Researcher: The target is ribosome-binding factor A from Candidatus Atelocyanobacterium thalassa: MANSRRVSRISSLIKREISNMLLFDIKDDRVGAGMISITNVYLSGDLQHVKIFVSIYGTEELQLETMQGLRSSEGYVRKELAQRIRLRRAPDVQFFQDHSIEKGNEMLHLLNELRDTDTTEQDASSLI

The starting antibody Fv, numbered sequentially along each chain, is: VH: EVQLLESGGGLVQPGGSLRLSCAASGFLIRYSAMNWVRQAPGKGLEWVSSILPSGINIYYADSVKGRFTISRDNSKNTLYLQMNSLRAEDTAVYYCAGTDRPTQLEVWGQGTTVTVSS VL: DIQMTQSPSSLSASVGDRVTITCRSSQRIGNSLNWYQQKPGKAPKLLIFVASKLESGVPSRFRGSGSETDFTLTISGLQPEDSATYYCQQAKRYPLTFGGGTKVEIK

Co-folded model of the target and the binder:
């Protein structure tokens, strides 16, 4: 069983590698339907299961198609992770859409983003 | 260089047909939701149709349903719009647009002009 | 269908001014709103997506804000090259819909 520090380090590596795969490597046509961000990665303590939460920018219809493509790519992602992270056994991979529980709290979410050191491509946070 | 280039516009009589093409270079349309957007002379932008990367999910504006057909050929990297039963109100510049997956930048063509008049 | 109401329909302002364009949707759309700039004879150019994020290469004087039904595009320090027509567009669901446009002219 891995300690919490090792689990955290591997989760960060997984997040980085999957982000690259989403931009450059996954061949399912549907994965390109929306703009995808990984919001959370949860790796089990035994390193056997990873849950990857994504947000998808686009129409509701594009989001559904994108999730179908991601789910069909889970096997490919598992295989690629095993090679890139060099784990003894590749974790089972599952993709989930990050459902905004706080749709009515969008202003509070925006304010929290302004206080966080979120690494977006935008420089606009410094203008406020 | 990422580029979209529309062609196939022209002058046509009401009730006629045209087929528009949108050739992509520098990115693959297979990974993009592809769109047709039109603009009548002196008017605003109007969405016409979209085809999602699966090729199955296709959407039309009510004003063109039953008359226009969006399609694509991934082997030619080309998007099409078949326009039948054309009306004077279809007169517009027609743009194609999509998103390049690696850069996540939105790409537009320069447009092709369709004129429907007697 | 989600209707987009944009105001004003036109405005005239001086170089250096702050200008504000508003866009209202008939339904709640979260942050699923785009802003486009279009110069005469040219294709539209995406400025802002998801209500507030600048497209690559867009000057920081452009700022998008708002959520759900009320959205604002602000240009701080208007420049001569900002003379154009601006459109909002909801990206929440099909059919996609645009606002009527705002023509910005330099005095």
């Amino acid at each position: 069983m891995a300690n919490s520090r090792r689990v955290s380090r591997i989760s960060s590596l997984i997040k980085r590698e999957i982000s690259n795969m989403l931009l450059f490597d996954i061949k399912d046509d549907r994965v390109g339907a929306g703009m995808i961000s990984i919001t959370n990665v949860y790796l089990s303590g035994d390193l056997q299961h990873v849950k990857i939460f994504v947000s998808i920018y686009g129409t509701e219809e594009l989001q559904l198609e994108t999730m179908q493509g991601l789910r069909s790519s889970e096997g490919y992602v598992r295989k690629e992770l095993a090679q890139r992270i060099r784990l003894r056994r590749a974790p089972d991979v599952q993709f989930f859409q990050d459902h905004s529980i706080e749709k009515g709290n969008e202003m509070l979410h925006l304010l929290n983003e302004l206080r966080d050191t979120d690494t977006t491509e935008q420089d606009a946070s410094s203008l406020i | 260089e990422v580029q979209l280039l529309e062609s196939g516009g022209g002058l046509v009589q009401p009730g006629g047909s045209l087929r528009l093409s949108c050739a992509a270079s520098g990115f693959l349309i297979r990974y993009s939701a592809m769109n047709w957007v039109r603009q009548a002379p002196g008017k605003g932008l109007e969405w016409v149709s979209s085809i999602l990367p699966s090729g199955i999910n296709i959407y039309y504006a009510d004003s063109v349903k039953g008359r226009f057909t969006i399609s694509r050929d991934n082997s030619k990297n080309t998007l099409y719009l078949q326009m039948n039963s054309l009306r004077a109100e279809d007169t517009a510049v027609y743009y194609c647009a999509g998103t390049d997956r690696p850069t996540q930048l939105e790409v537009w063509g320069q447009g092709t002009t369709v004129t429907v008049s007697s | 269908d989600i209707q987009m109401t944009q105001s004003p329909s036109s405005l005239s302002a001086s170089v250096g001014d702050r200008v504000t364009i508003t866009c209202r949707s008939s339904q709640r759309i979260g942050n699923s709103l785009n802003w486009y700039q279009q110069k005469p004879g040219k294709a539209p150019k995406l400025l802002i997506f998801v209500a507030s994020k600048l497209e690559s290469g867009v000057p920081s004087r452009f700022r998008g804000s708002g959520s759900e039904t009320d959205f604002t595009l602000t240009i701080s320090g208007l420049q001569p090259e900002d003379s154009a027509t601006y459109y909002c567009q909801q990206a929440k669901r099909y059919p996609l819909t645009f606002g009527g446009g705002t023509k910005v002219e330099i005095k």

Modeller: All structures and binding outcomes here are computer predictions, not measurements.

Researcher: What happens with H:Y31L+H:S54R+L:Y94F?

Modeller: H:Y31 rests against target D29. H:S54 touches target R30 and hydrogen-bonds to E65, while L:Y94 lies against target T59 and E61, with a backbone hydrogen bond to the latter. The predicted effect is strongly negative, so the starting design remains the reference. The mutant has no reliable docking position. A bulky arginine beside target R30 could bring crowding and repulsion, but no single swap can be blamed.

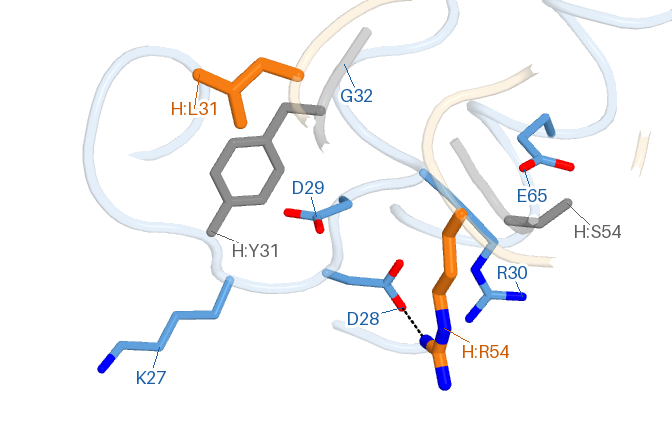
H:S54R and H:Y31L near target D29, R30 and E65, with old side chains gray, new ones orange and target residues blue. These views use one predicted model apiece and draw its polar contacts as dashes; the text follows the consensus of the predictions, so the two can differ.

Researcher: What about H:T99V+L:K53I?

Modeller: Neither H:T99 in CDR-H3 nor L:K53 in CDR-L2 touches the target consistently. The pair is predicted to improve binding and becomes the reference. The new residues make no lasting contact either, so contacts don't explain the gain. Both are hydrophobic and beta-branched and might steady their loops, though their contributions can't be separated.

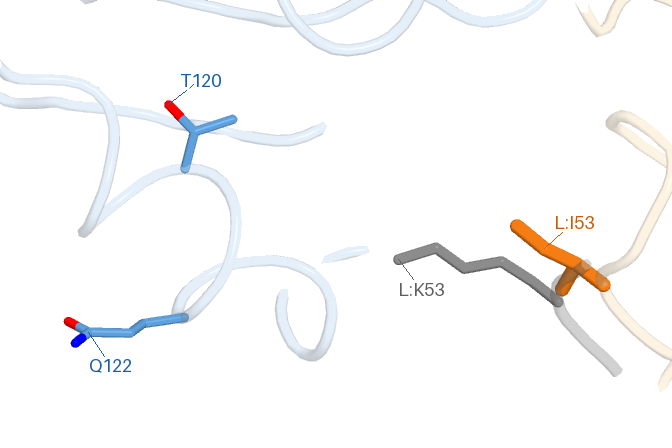
L:K53I with target T120 and Q122.

Researcher: How does H:L52Y compare?

Modeller: H:L52, in CDR-H2, nestles against E61, L62 and E65 on a target helix. Tyrosine underperforms badly in silico and is dropped. No dependable pose emerges. Leucine probably fits snugly against target L62 and the carbon stems of the glutamates, where a long, rigid ring is hard to accommodate.

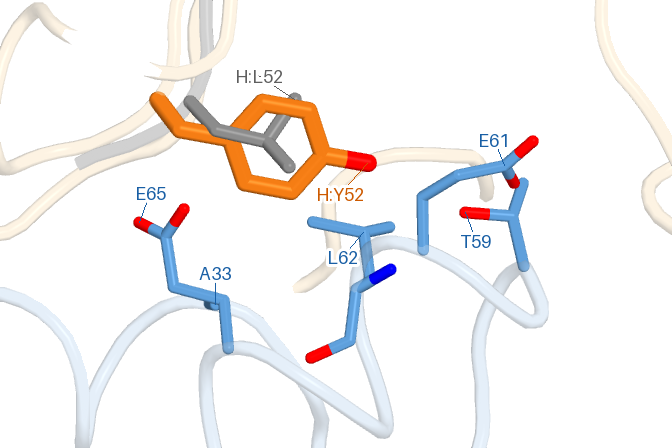
H:L52Y laid onto the earlier design's pose, beside target E61, L62 and E65.

Researcher: And the charge reversal L:E55R?

Modeller: L:E55 sits in CDR-L2 without any persistent target contact. The swap is expected to enhance affinity, and it joins the reference. Arginine makes no regular contact either. A more positive binder may suit the acidic target surface at long range, but that is conjecture.

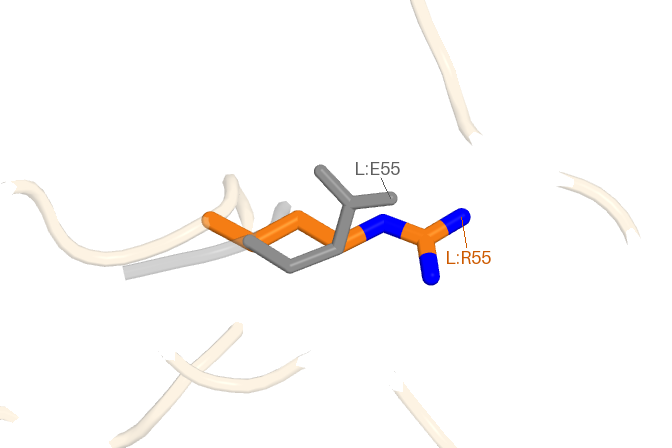
L:E55R, with no target residue close enough to be drawn.

Researcher: What does L:L96I do?

Modeller: L:L96, in CDR-L3, only grazes target T59. The predicted effect is neutral, and the reference keeps leucine. Isoleucine meets I128 at the target's C-terminus, and L:V50 picks up target L111. Extra contacts evidently need not bring a predicted gain.

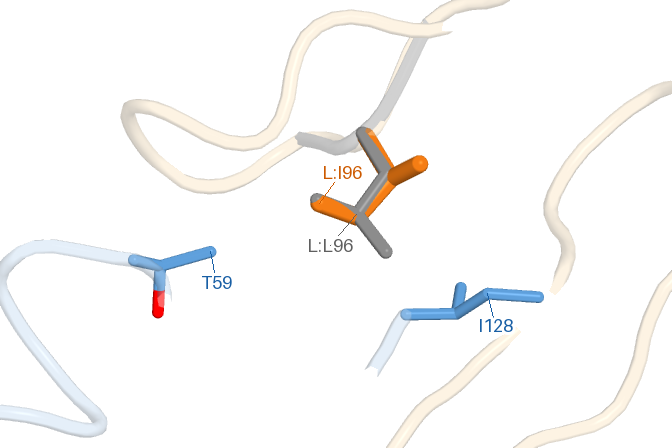
L:L96I with target T59 and I128, the old binder laid onto the new pose.

Researcher: Take H:L52N+L:K92L+L:R93S.

Modeller: H:L52 lies against target E61, L62 and E65. In CDR-L3, L:K92 and L:R93 both form salt bridges with target E60, and L:K92 also bonds to it backbone to backbone. This mutant shows a large predicted loss and is set aside.

The binder sits differently. H:N52 hydrogen-bonds to target E65 but gives up E61 and L62. L:L92 keeps the backbone bond, L:S93 only brushes the target, and the salt bridges vanish. H:Y31 and H:S54 lose contacts too. Lost hydrophobic packing and lost charge pairing could each contribute.

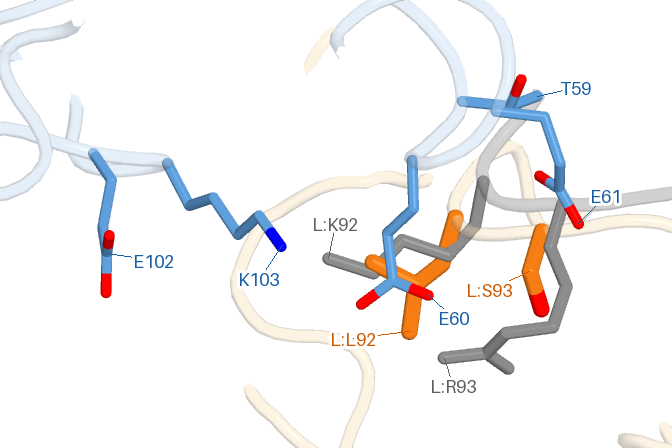
L:K92L and L:R93S near target T59, E60 and E61.

Researcher: What is predicted for H:R101N?

Modeller: H:R101 reaches from CDR-H3 to touch target L23 and hydrogen-bond to the backbone of L22, L23 and I26. Asparagine is expected to reduce affinity sharply, so arginine stays. H:N101 bonds to the backbone of target G32 instead, and the binder moves. H:P102 loses target F24, H:Q104 loses L23, and L:L33 loses its bond to Y57. Arginine probably caps the exposed carbonyls at the end of this target helix, which asparagine is too short to reach.

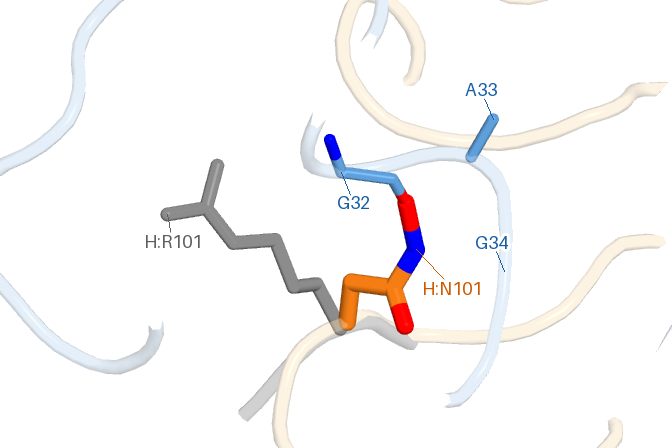
H:R101N with target G32, A33 and G34, the old binder laid onto the new pose.

Researcher: How about H:A33V+H:L52M+L:L33Y?

Modeller: H:A33 skims target A33 and L62, H:L52 sits against target E61, L62 and E65, and L:L33 makes a backbone hydrogen bond to target Y57. Together the swaps are predicted to impair binding severely, and none is kept.

H:V33 presses against target L62 and methionine retains leucine's partners, but L:Y33 has no stable contact. H:S54 also loses target R30, and H:R101 loses its bond to L22 and its packing against L23. The added bulk may unsettle neighbouring loops, though no one swap is singled out.

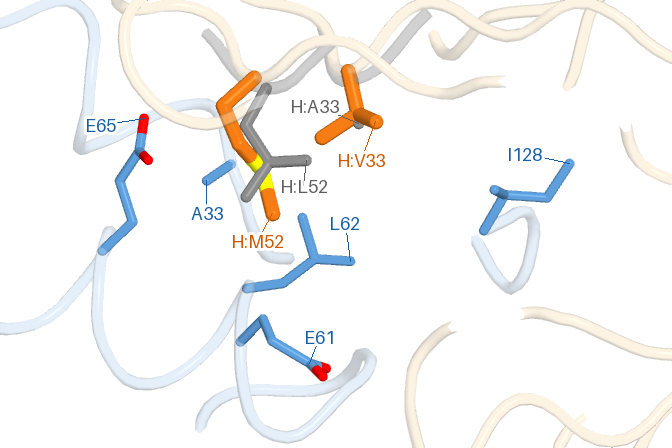
H:L52M and H:A33V near target A33, E61, L62 and E65, the old binder laid onto the new pose.

Researcher: What comes of H:L28A+H:R30N+L:L96I?

Modeller: In CDR-H1, H:L28 makes no sustained contact and H:R30 forms a salt bridge with target D29. L:L96 lightly touches target T59. The mutant outperforms the reference in silico and replaces it.

H:N30 lies against target D29 and hydrogen-bonds to it, so a neutral donor seems sufficient there. H:A28 stays clear of the target, L:I96 grazes target T59 and I128, and H:N57 loses its bond to target E65. L:L96I was neutral alone, which points tentatively to the CDR-H1 swaps, but the contacts offer no clear reason for the gain.

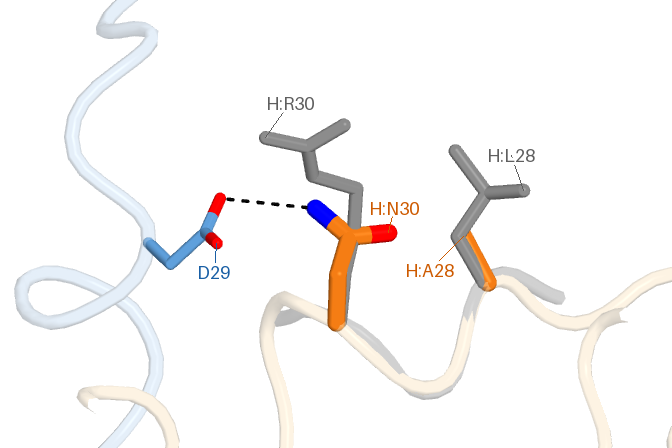
H:R30N and H:L28A with target D29, the old binder laid onto the new pose.

Researcher: What about H:Y31R?

Modeller: The H:Y31 side chain rests against target D29. Arginine gives a predicted loss and is not adopted. It only brushes target D29 and G32, forming no salt bridge. H:N57 regains target E65, but H:R101 loses its bonds to target M21 and L23. The flat ring probably supports this loop better than a flexible charged chain does.

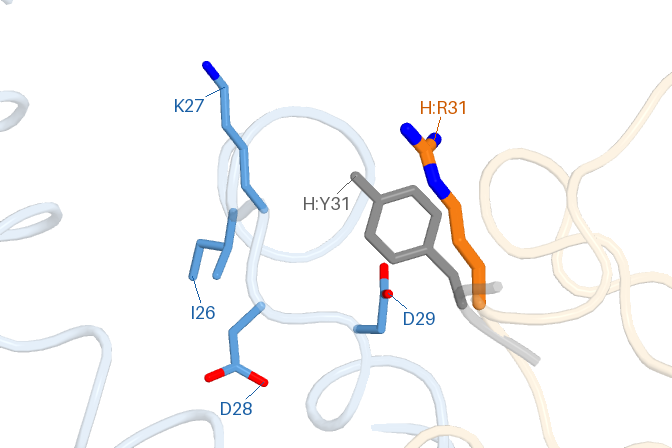
H:Y31R beside target I26, K27, D28 and D29.

Researcher: And H:L52G?

Modeller: This removes the side chain that meets target E61, L62 and E65. The predicted effect is heavily negative, and the reference stands. Glycine scarcely reaches target E65. H:A33 and H:N57 pick up contacts on that helix, but H:N30 loses target D29 and H:S54 loses target R30. The neighbours apparently cannot make up for leucine's hydrophobic bulk.

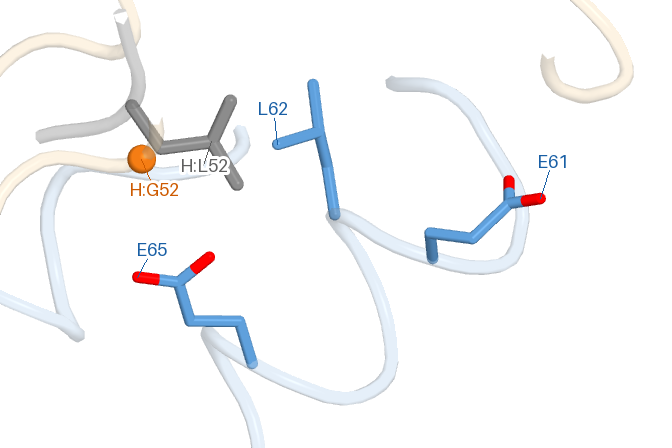
H:L52G facing target E61, L62 and E65.

Researcher: How does H:Y31L+H:V99A fare?

Modeller: H:Y31 contacts target D29, and in the current reference H:V99 touches L127 in the target's tail. The pair underperforms by a wide margin in silico and is discarded. Leucine still meets target D29, but alanine loses L127. H:L52 also loses target E61, and H:R101 its bonds to M21 and L23. Either smaller side chain might weaken support for CDR-H3. Both mutants carrying H:Y31L fare poorly, but neither isolates it.

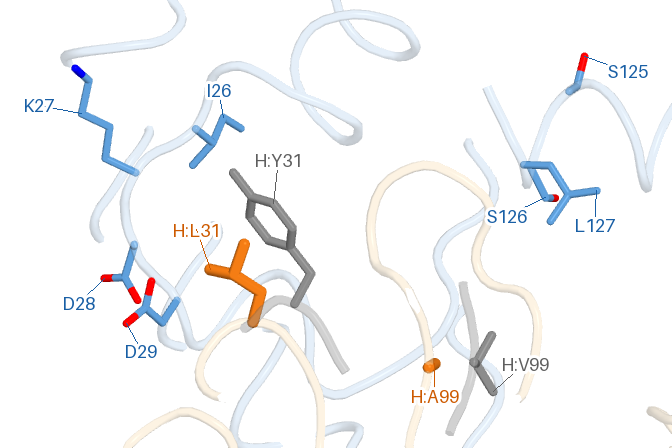
H:Y31L and H:V99A with target residues including D29 and L127.

Researcher: What happens with H:R101L?

Modeller: Here H:R101 lies against target L23 and bonds to the backbone of M21, L22, L23 and I26. Leucine is predicted to impair binding greatly and is not carried forward. It settles against target G32 and G34 as the binder repositions, and H:P102 and H:Q104 again lose target F24 and L23. Leucine's side chain cannot donate hydrogen bonds. Taken with asparagine, this suggests the site needs both reach and a donor group, probably helped by positive charge.

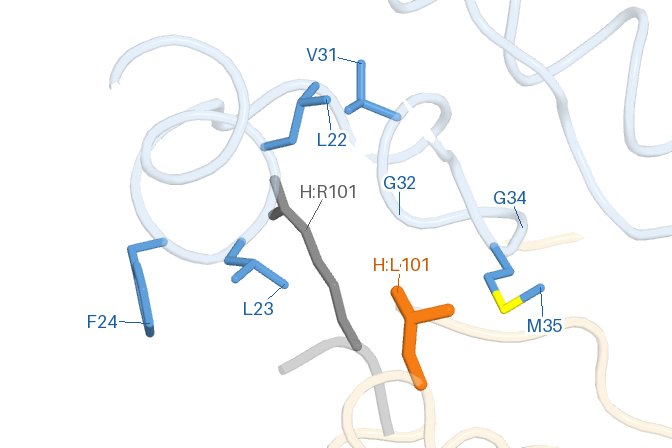
H:R101L among target L22, L23, F24, G32 and G34.

Researcher: And H:L52D?

Modeller: The leucine again starts against target E61, L62 and E65. Aspartate brings a large predicted loss, leaving the reference unchanged. No credible pose is found, plausibly because a negative charge between the target's glutamates is repelled and offers L62 little hydrophobic surface.

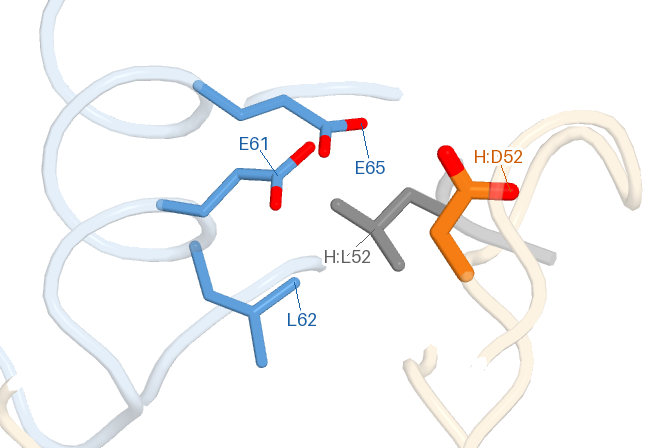
H:L52D beside target E61, L62 and E65.

Researcher: Which design comes out best overall?

Modeller: The one carrying H:L28A+H:R30N+H:T99V+L:K53I+L:E55R+L:L96I. It far outperforms the start in silico, and its interface is predicted with confidence: VH: EVQLLESGGGLVQPGGSLRLSCAASGFAINYSAMNWVRQAPGKGLEWVSSILPSGINIYYADSVKGRFTISRDNSKNTLYLQMNSLRAEDTAVYYCAGVDRPTQLEVWGQGTTVTVSS VL: DIQMTQSPSSLSASVGDRVTITCRSSQRIGNSLNWYQQKPGKAPKLLIFVASILRSGVPSRFRGSGSETDFTLTISGLQPEDSATYYCQQAKRYPITFGGGTKVEIK

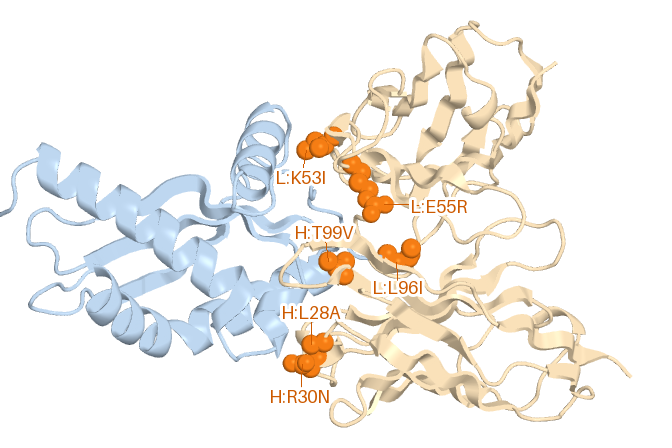
The whole final complex, with the target pale blue, the binder pale orange and side chains that differ from the start as orange spheres.

Researcher: So what does this target want from a binder?

Modeller: The predictions most clearly favor arginine at H:101, bonding to the target backbone around M21 to I26, and leucine at H:52, fitted against target E61, L62 and E65. Beside target D29 they favor tyrosine at H:31 and accept asparagine at H:30.

With less direct evidence, they favor a small hydrogen-bonding residue at H:54 for target E65, positive side chains at L:92 and L:93 for target E60, and valine at H:99 for target L127. The modelled interface also uses H:P102 against target F24, L:Y94 against T59 and E61, and L:L33, L:N34, L:F49 and L:V50 around Y57.

The predicted gains come mostly from swaps outside the main contacts, such as arginine at L:55. The things to avoid are a shorter, uncharged residue at H:101, arginine at H:31, and a bulky ring, an acid or a missing side chain at H:52.